Designing a minibinder against cytidine deaminase

A threonine on an exposed strand marks this site on cytidine deaminase from Flavobacteriales, offering its backbone for hydrogen bonding beside a helix rich in charged residues. Every structure and binding outcome here is computed, not measured.

Target sequence: MEKKTYQFEYQKFNDLNELTDSDRKLVQISKEAAEKAYAPYSNFRVGAAILLENGEILTGSNQENASYPVGICAERTLLSYVHANFPDLKKIKMAVSVLDTNKDVSPCGMCRQTILEYEALQNQSIEILLHSTSGSVLSISSASALLPLHFDNRSLS

Starting binder, 90 residues: GDRTYNVTKDVFPLKDINDPDNDYLLILVTVEVDGEYLEFFFRKYKNSKYTLAYYESSNGEFESDEKGKEFDSLDDVLKFVIDTVIDYFN

Computed backbone of the complex, before any changes:
């Protein structure tokens, strides 16, 4: 029997003023996007903003459904849209804000797997900034850091 | 008393994928007084008035429930910001 260890590093910023101007603005944009969320069932409003390599920023918010499996999270919708409409542009950074909790937040398992797919397709990490009403921001360099022993396209080859 | 008000304005042209035919400008106005901030978020769609999304203190101790107020011009937006800041800090 052999025990193995997985470790990764992430940054926690205590407030938005500790971020670079570019990162702070992307987080603020994701927060404004969360205000547009349709979340009547969970009362958990999520907004996302994605920065592309050409400097464009797109936003999305979670859109819930009474049939929960039909609901679409902000991250998945945004990444899918960008890939479909801008397939030749790399995704650089995604900020995610949740308006209805003061706890630190992280993407759900489906969103982690979705980010990982697009990192693999473009062969480049997508930095993830995570923000809640606590005022803190978590900075994670890649979805692979959140999914040890993950499944991706290399698992299929 | 005498206070110094530091005002910044940032304008972000945005595409909301949940409403892809209606690109807009997000206008962020930040007012700082004595190390304390109020941040105002306005939206401007093509052929529409400016609308208030919300405003809040940067430390999270205050958040407005006022949303959807409309303004005919950027001058009206800035007047609203100034009046609100004066009321909040006095």

Each trial mutates the current lead, initially the starting binder. Mutated residues always belong to the binder, and their contact partners to the target.

1. Binder Ile17 rests against target Leu58, Thr77, Leu78 and Tyr81 and pairs its backbone with Thr59, while Asn18 hydrogen-bonds to Ser61. What follows from mutating isoleucine 17 to tryptophan and asparagine 18 to aspartate? Predicted affinity decreases sharply, and no reliable binding mode emerges. Tryptophan may be too bulky, and aspartate lacks asparagine's side-chain hydrogen-bond donor.

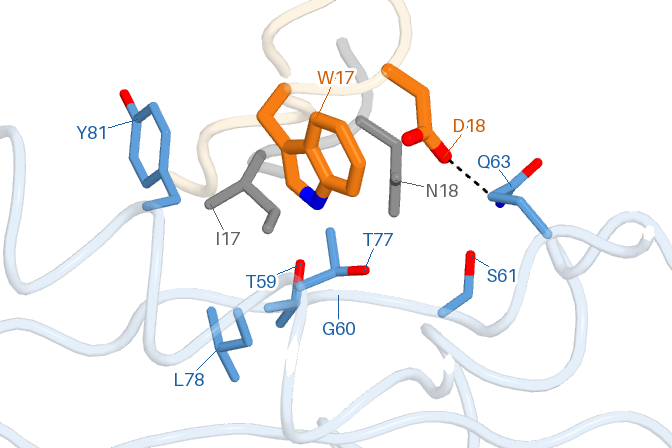
Isoleucine 17 to tryptophan and asparagine 18 to aspartate near Thr59, Ser61 and Tyr81, with old side chains gray, new ones orange and target residues blue. The close-ups each come from a single predicted structure, whose polar contacts are dashed; only those that persist from model to model count as bonds in the text.

2. On the binder's strands, Tyr24 hydrogen-bonds to target Glu32 and Lys36, Leu28 grazes Gln28, and Phe41 lies against Gln28 and Glu32. How do tyrosine 24 to aspartate, leucine 28 to isoleucine and phenylalanine 41 to isoleucine fare? The variant scores below the current lead, with uncertain placement. Aspartate may repel Glu32, though its effect is not isolated.

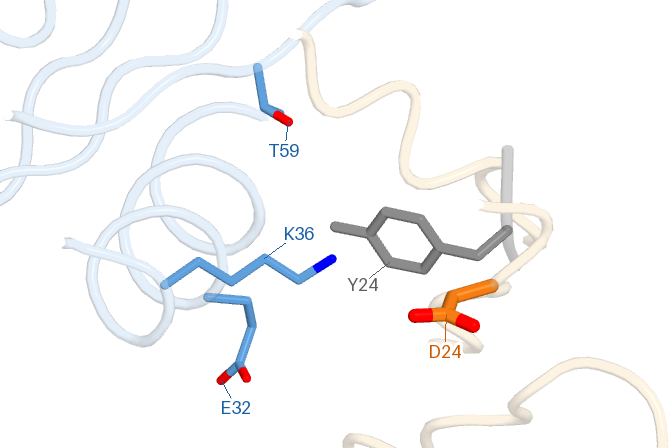
Tyrosine 24 to aspartate, with target Glu32, Lys36 and Thr59.

3. Binder Tyr37 brushes target Asn17, and Tyr54 leans on Glu35. What do the strand mutations tyrosine 37 to asparagine and tyrosine 54 to threonine do? Predicted affinity is about unchanged, and the current lead stays. Both replacements only skim those partners, suggesting that neither ring contributes much here.

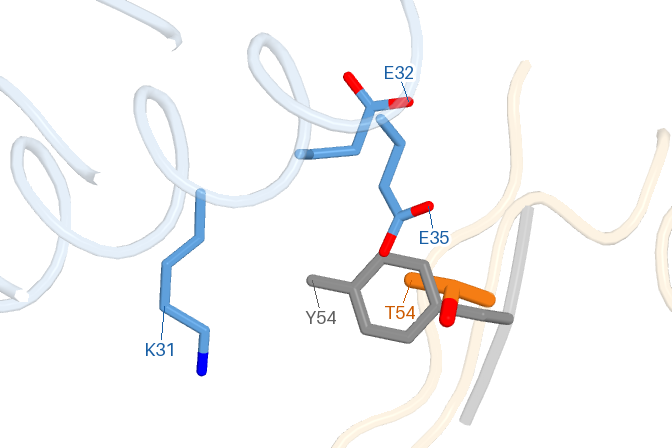
Tyrosine 54 to threonine, with target Lys31, Glu32 and Glu35.

4. Binder Asp16, on the first strand, forms a salt bridge with target Lys36, and loop residue Pro20 grazes Tyr81. What about aspartate 16 to tyrosine with proline 20 to glutamate? The design scores far below the current lead and cannot be placed reliably. Removing the charge pair or loosening the loop could be responsible.

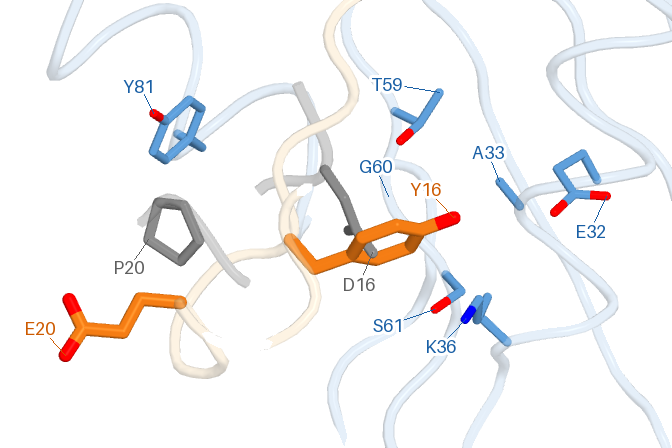
Aspartate 16 to tyrosine and proline 20 to glutamate, with target Lys36 and Tyr81.

5. Binder Lys15 touches target Leu58 and pairs its backbone with Thr59, while Phe41 and Tyr54 meet the helix. What comes of lysine 15 to tyrosine, phenylalanine 41 to asparagine and tyrosine 54 to valine? Predicted affinity decreases greatly. Losing two rings may thin the packing, but there is no dependable complex to show the cause.

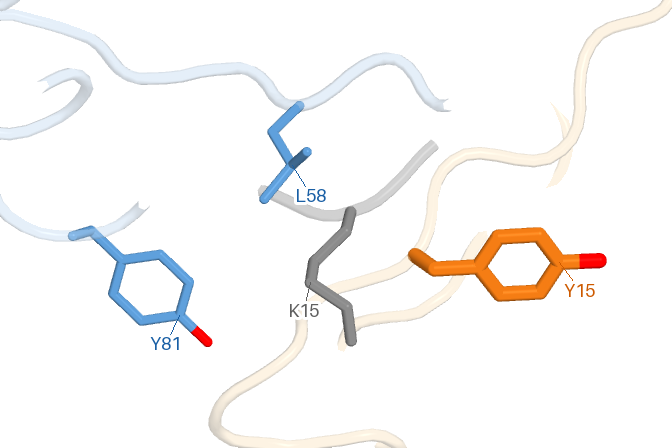
Lysine 15 to tyrosine, overlaid on the earlier design's pose, with target Leu58 and Tyr81.

6. Binder Tyr54 contacts target Glu35, whereas loop residue Phe62 has no lasting partner. How does tyrosine 54 to phenylalanine with phenylalanine 62 to lysine compare? It scores above the current lead and replaces it. Phe54 reaches both Glu32 and Glu35, while Lys62 approaches the like-charged target Arg45. Better seating of the ring without its hydroxyl is plausible, but neither mutation is tested alone.

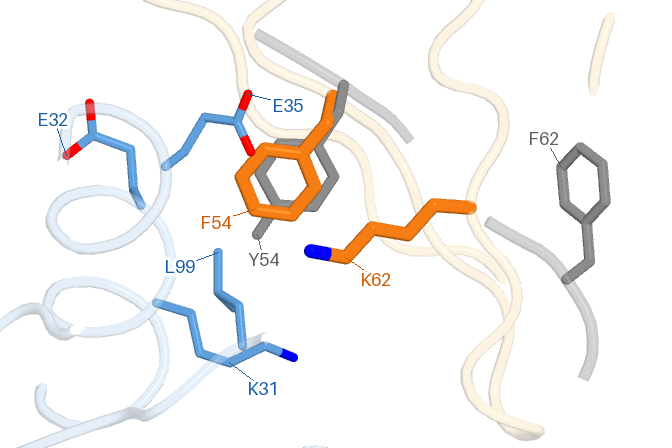
Tyrosine 54 to phenylalanine and phenylalanine 62 to lysine, with target Lys31, Glu32 and Glu35.

7. Binder Phe41 covers target Gln28 and Glu32, and loop residue Glu66 makes no regular contact. What is the effect of phenylalanine 41 to leucine and glutamate 66 to aspartate? Predicted affinity increases, and both are carried forward. Leu41 keeps Gln28, and among other gains and losses, binder Phe12 reaches target Ile57. A smaller nonpolar side chain may let the sheet settle differently.

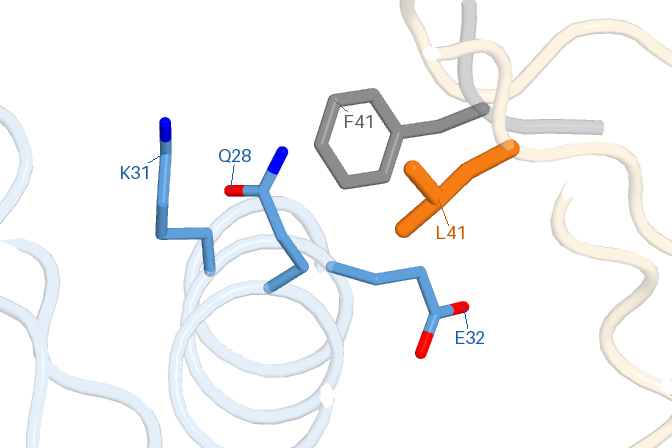
Phenylalanine 41 to leucine, with target Gln28, Lys31 and Glu32.

8. Binder Lys15 now lies along target Leu58 and Tyr81, and loop residue Lys67 forms a salt bridge with Glu35. What happens with lysine 15 to leucine and lysine 67 to tyrosine? The pair scores far below the current lead. Leu15 preserves the old contacts, but Tyr67 finds no stable partner. The lost bridge is a likely cause, although Lys15's charge may also matter.

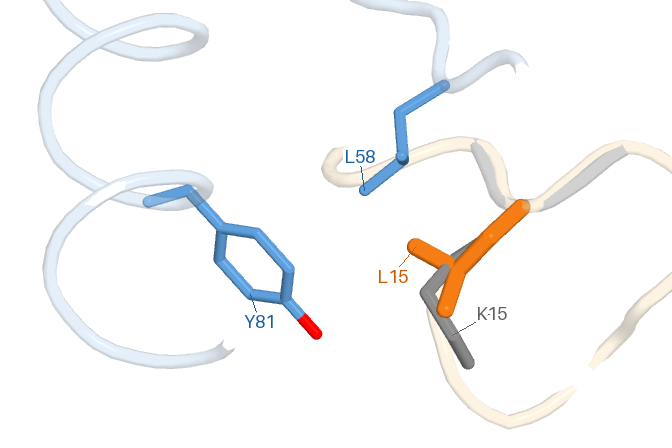
Lysine 15 to leucine, with target Leu58 and Tyr81.

9. Binder Phe12 sits against target Lys25, Ile29 and Ile57, Asp16 pairs with Lys36, and Asn18 bonds to Ser61. Where do phenylalanine 12 to serine, aspartate 16 to serine and asparagine 18 to arginine take the design? Predicted affinity decreases steeply, leaving no trustworthy pose. Serine probably replaces neither the ring's packing nor the acid's charge, and arginine may crowd the loop.

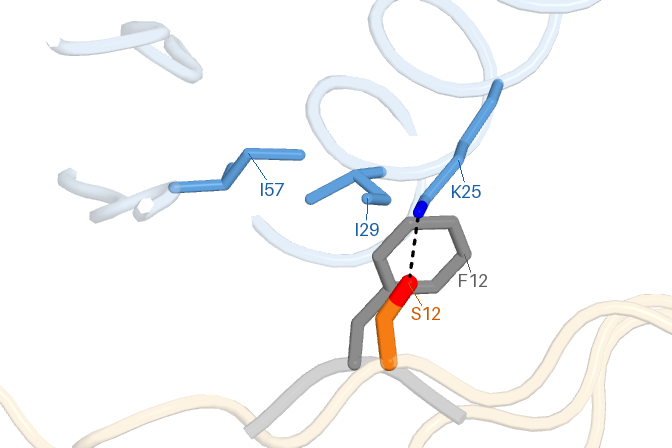
Phenylalanine 12 to serine, with target Lys25, Ile29 and Ile57.

10. On the fourth strand, binder Phe54 now meets target Gln28, Lys31 and Glu32, while Glu56 bonds to Gln28 and pairs with Lys31. How do phenylalanine 54 to arginine and glutamate 56 to serine perform? They score far below the current lead. Arg54 gains hydrogen bonds to Gln28 and a salt bridge with Glu32, but sits near Lys31, which loses its acidic partner. That unbalanced charge may outweigh the new bonds.

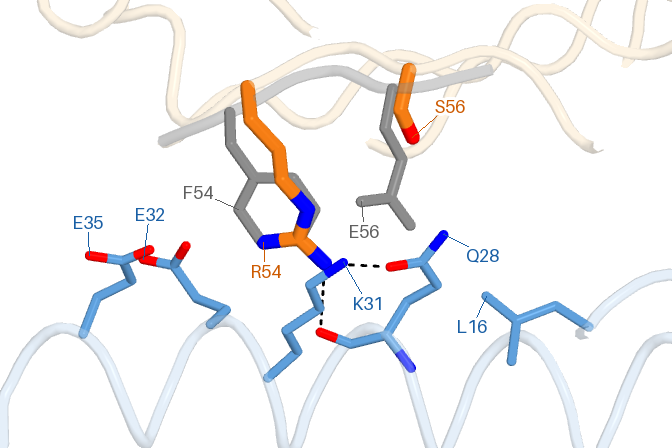
Phenylalanine 54 to arginine and glutamate 56 to serine, with target Gln28, Lys31 and Glu32.

11. Binder Ile17 now nestles against target Gly60, Thr77, Leu78 and Tyr81. What does isoleucine 17 to valine do alone? Predicted affinity increases, making this the current lead. Val17 keeps the backbone bond to Thr59 and trades Gly60 for packing against Leu58 and Thr59, while binder Pro20 settles onto Tyr81. Having one carbon fewer probably lets the loop fit more snugly.

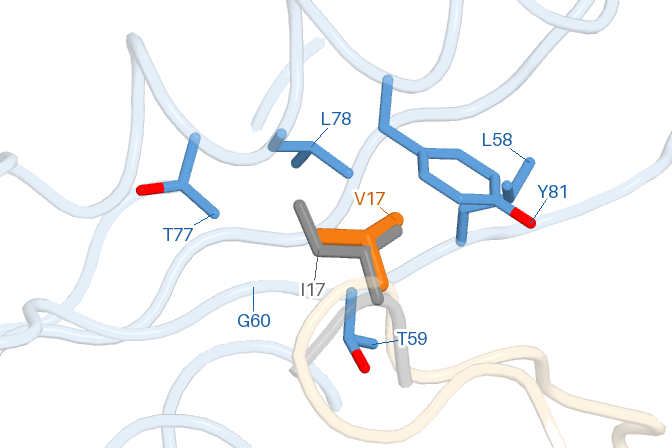
Isoleucine 17 to valine, with target Leu58, Thr59, Thr77, Leu78 and Tyr81.

12. Binder Asn18 bonds to target Ser61 and touches Gln63, and Arg43, on the third strand, forms a salt bridge with Glu32. What results from asparagine 18 to tyrosine and arginine 43 to glutamate? The variant scores far below the current lead, with no convincing placement. Glutamate may repel Glu32, and tyrosine is probably too long to reproduce asparagine's bonds.

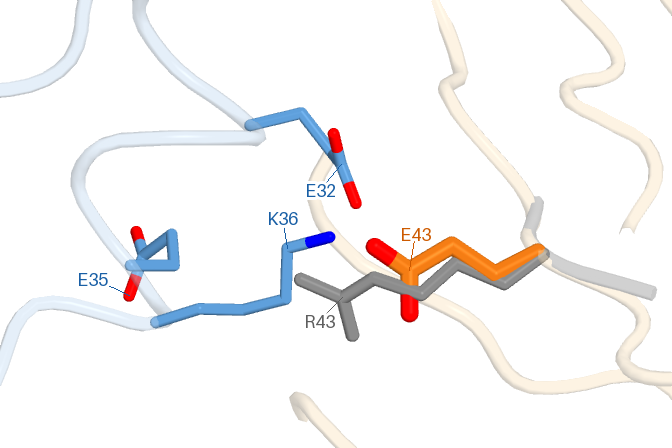
Arginine 43 to glutamate, overlaid on the earlier design's pose, with target Glu32, Glu35 and Lys36.

13. Binder Lys15 and Val17 both touch target Leu58 and Tyr81 and bond to the backbone of Thr59. What about lysine 15 to methionine with valine 17 to leucine? Predicted affinity decreases sharply. Both replacements still reach Tyr81 but lose Leu58 and their backbone bonds. Leucine branches farther out than valine or isoleucine and may push the chains apart, though methionine could contribute.

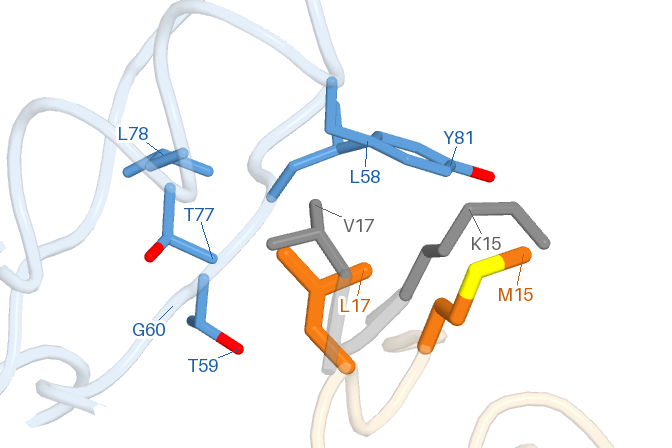
Valine 17 to leucine and lysine 15 to methionine, with target Leu58, Thr59 and Tyr81.

14. Binder Leu14, on the first strand, lies against target Ile29 and Ile57, and Pro20 rests on Tyr81. How do leucine 14 to alanine and proline 20 to aspartate compare? Together they score far below the current lead. Ala14 scarcely reaches Ile57 and Asp20 has no lasting contact, so lost nonpolar packing is the likely explanation.

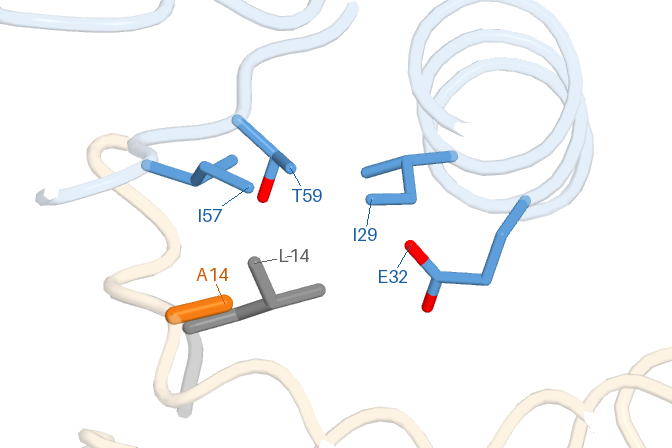
Leucine 14 to alanine, with target Ile29 and Ile57.

15. Binder Lys15 contacts target Leu58 and Tyr81, and Phe54 contacts Gln28, Lys31 and Glu32. What follows from lysine 15 to tyrosine and phenylalanine 54 to tyrosine? Predicted affinity decreases greatly. Tyr15 adds a hydrogen bond to Tyr81 and Tyr54 bonds to Gln28, while binder Pro20 loses its packing against Tyr81. These contacts do not readily explain so large a drop.

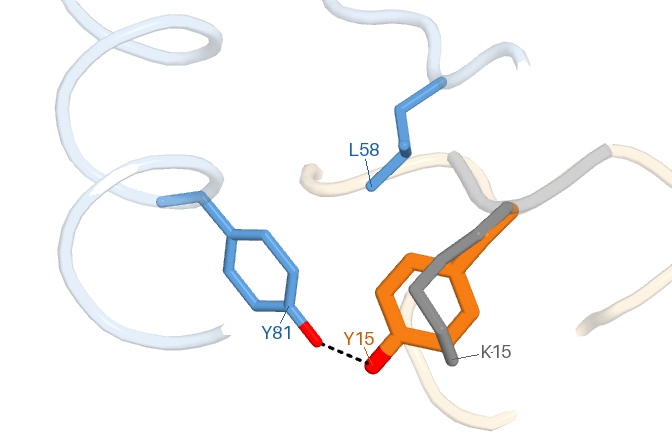
Lysine 15 to tyrosine, with target Leu58 and Tyr81.

16. Binder Leu28 touches target Lys25, while binder Asn6, on a strand, and Val81, in the helix, have no regular partners. What do asparagine 6 to aspartate, leucine 28 to isoleucine and valine 81 to alanine do? The variant scores above the current lead, and all three are kept. Ile28 still meets Lys25 and the others remain unengaged, so the contacts leave the gain unexplained.

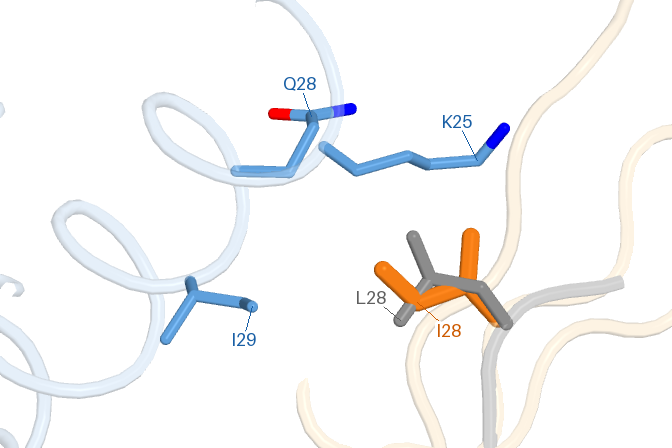
Leucine 28 to isoleucine, with target Lys25, Gln28 and Ile29.

The best design carries the mutations of trials 6, 7, 11 and 16. It scores far above the starting binder, and its interface is predicted with confidence.

Final sequence: GDRTYDVTKDVFPLKDVNDPDNDYLLIIVTVEVDGEYLEFLFRKYKNSKYTLAFYESSNGEKESDDKGKEFDSLDDVLKFAIDTVIDYFN

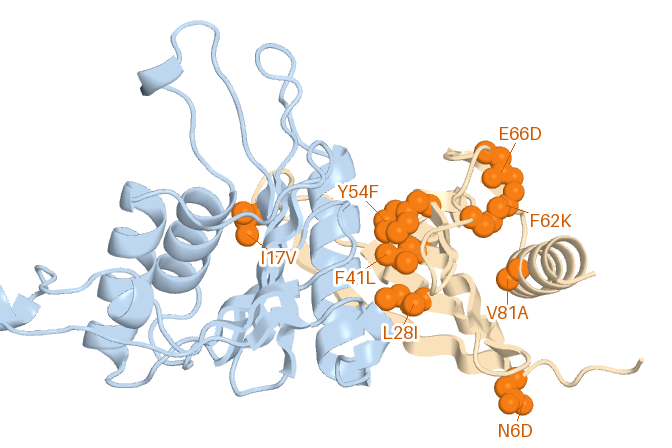
The whole final complex, with the target pale blue, the binder pale orange and side chains that differ from the start as orange spheres.

The predictions favor a binder whose residues 15 and 17 pair their backbones with target Thr59. Valine suits position 17 best among the residues tried, the only preference isolated by a single mutation. Nearby, the favored design keeps Lys15 along target Leu58 and Tyr81, Asn18 bonded to Ser61, and Pro20 on Tyr81. Large nonpolar side chains at binder positions 12 and 14 cover target Ile29 and Ile57.

Along the target helix, the predictions favor nonpolar packing by binder Leu41 and Phe54, hydrogen bonds from Tyr24, and complementary charges. Binder Asp10, Asp16 and Glu56 meet target Lys25, Lys36 and Lys31 respectively, while binder Arg43 and Lys67 meet target Glu32 and Glu35. Judging from combined mutations, they disfavor tryptophan or leucine at position 17, small residues at 12 and 14, and giving up salt bridges, even where new hydrogen bonds appear in exchange.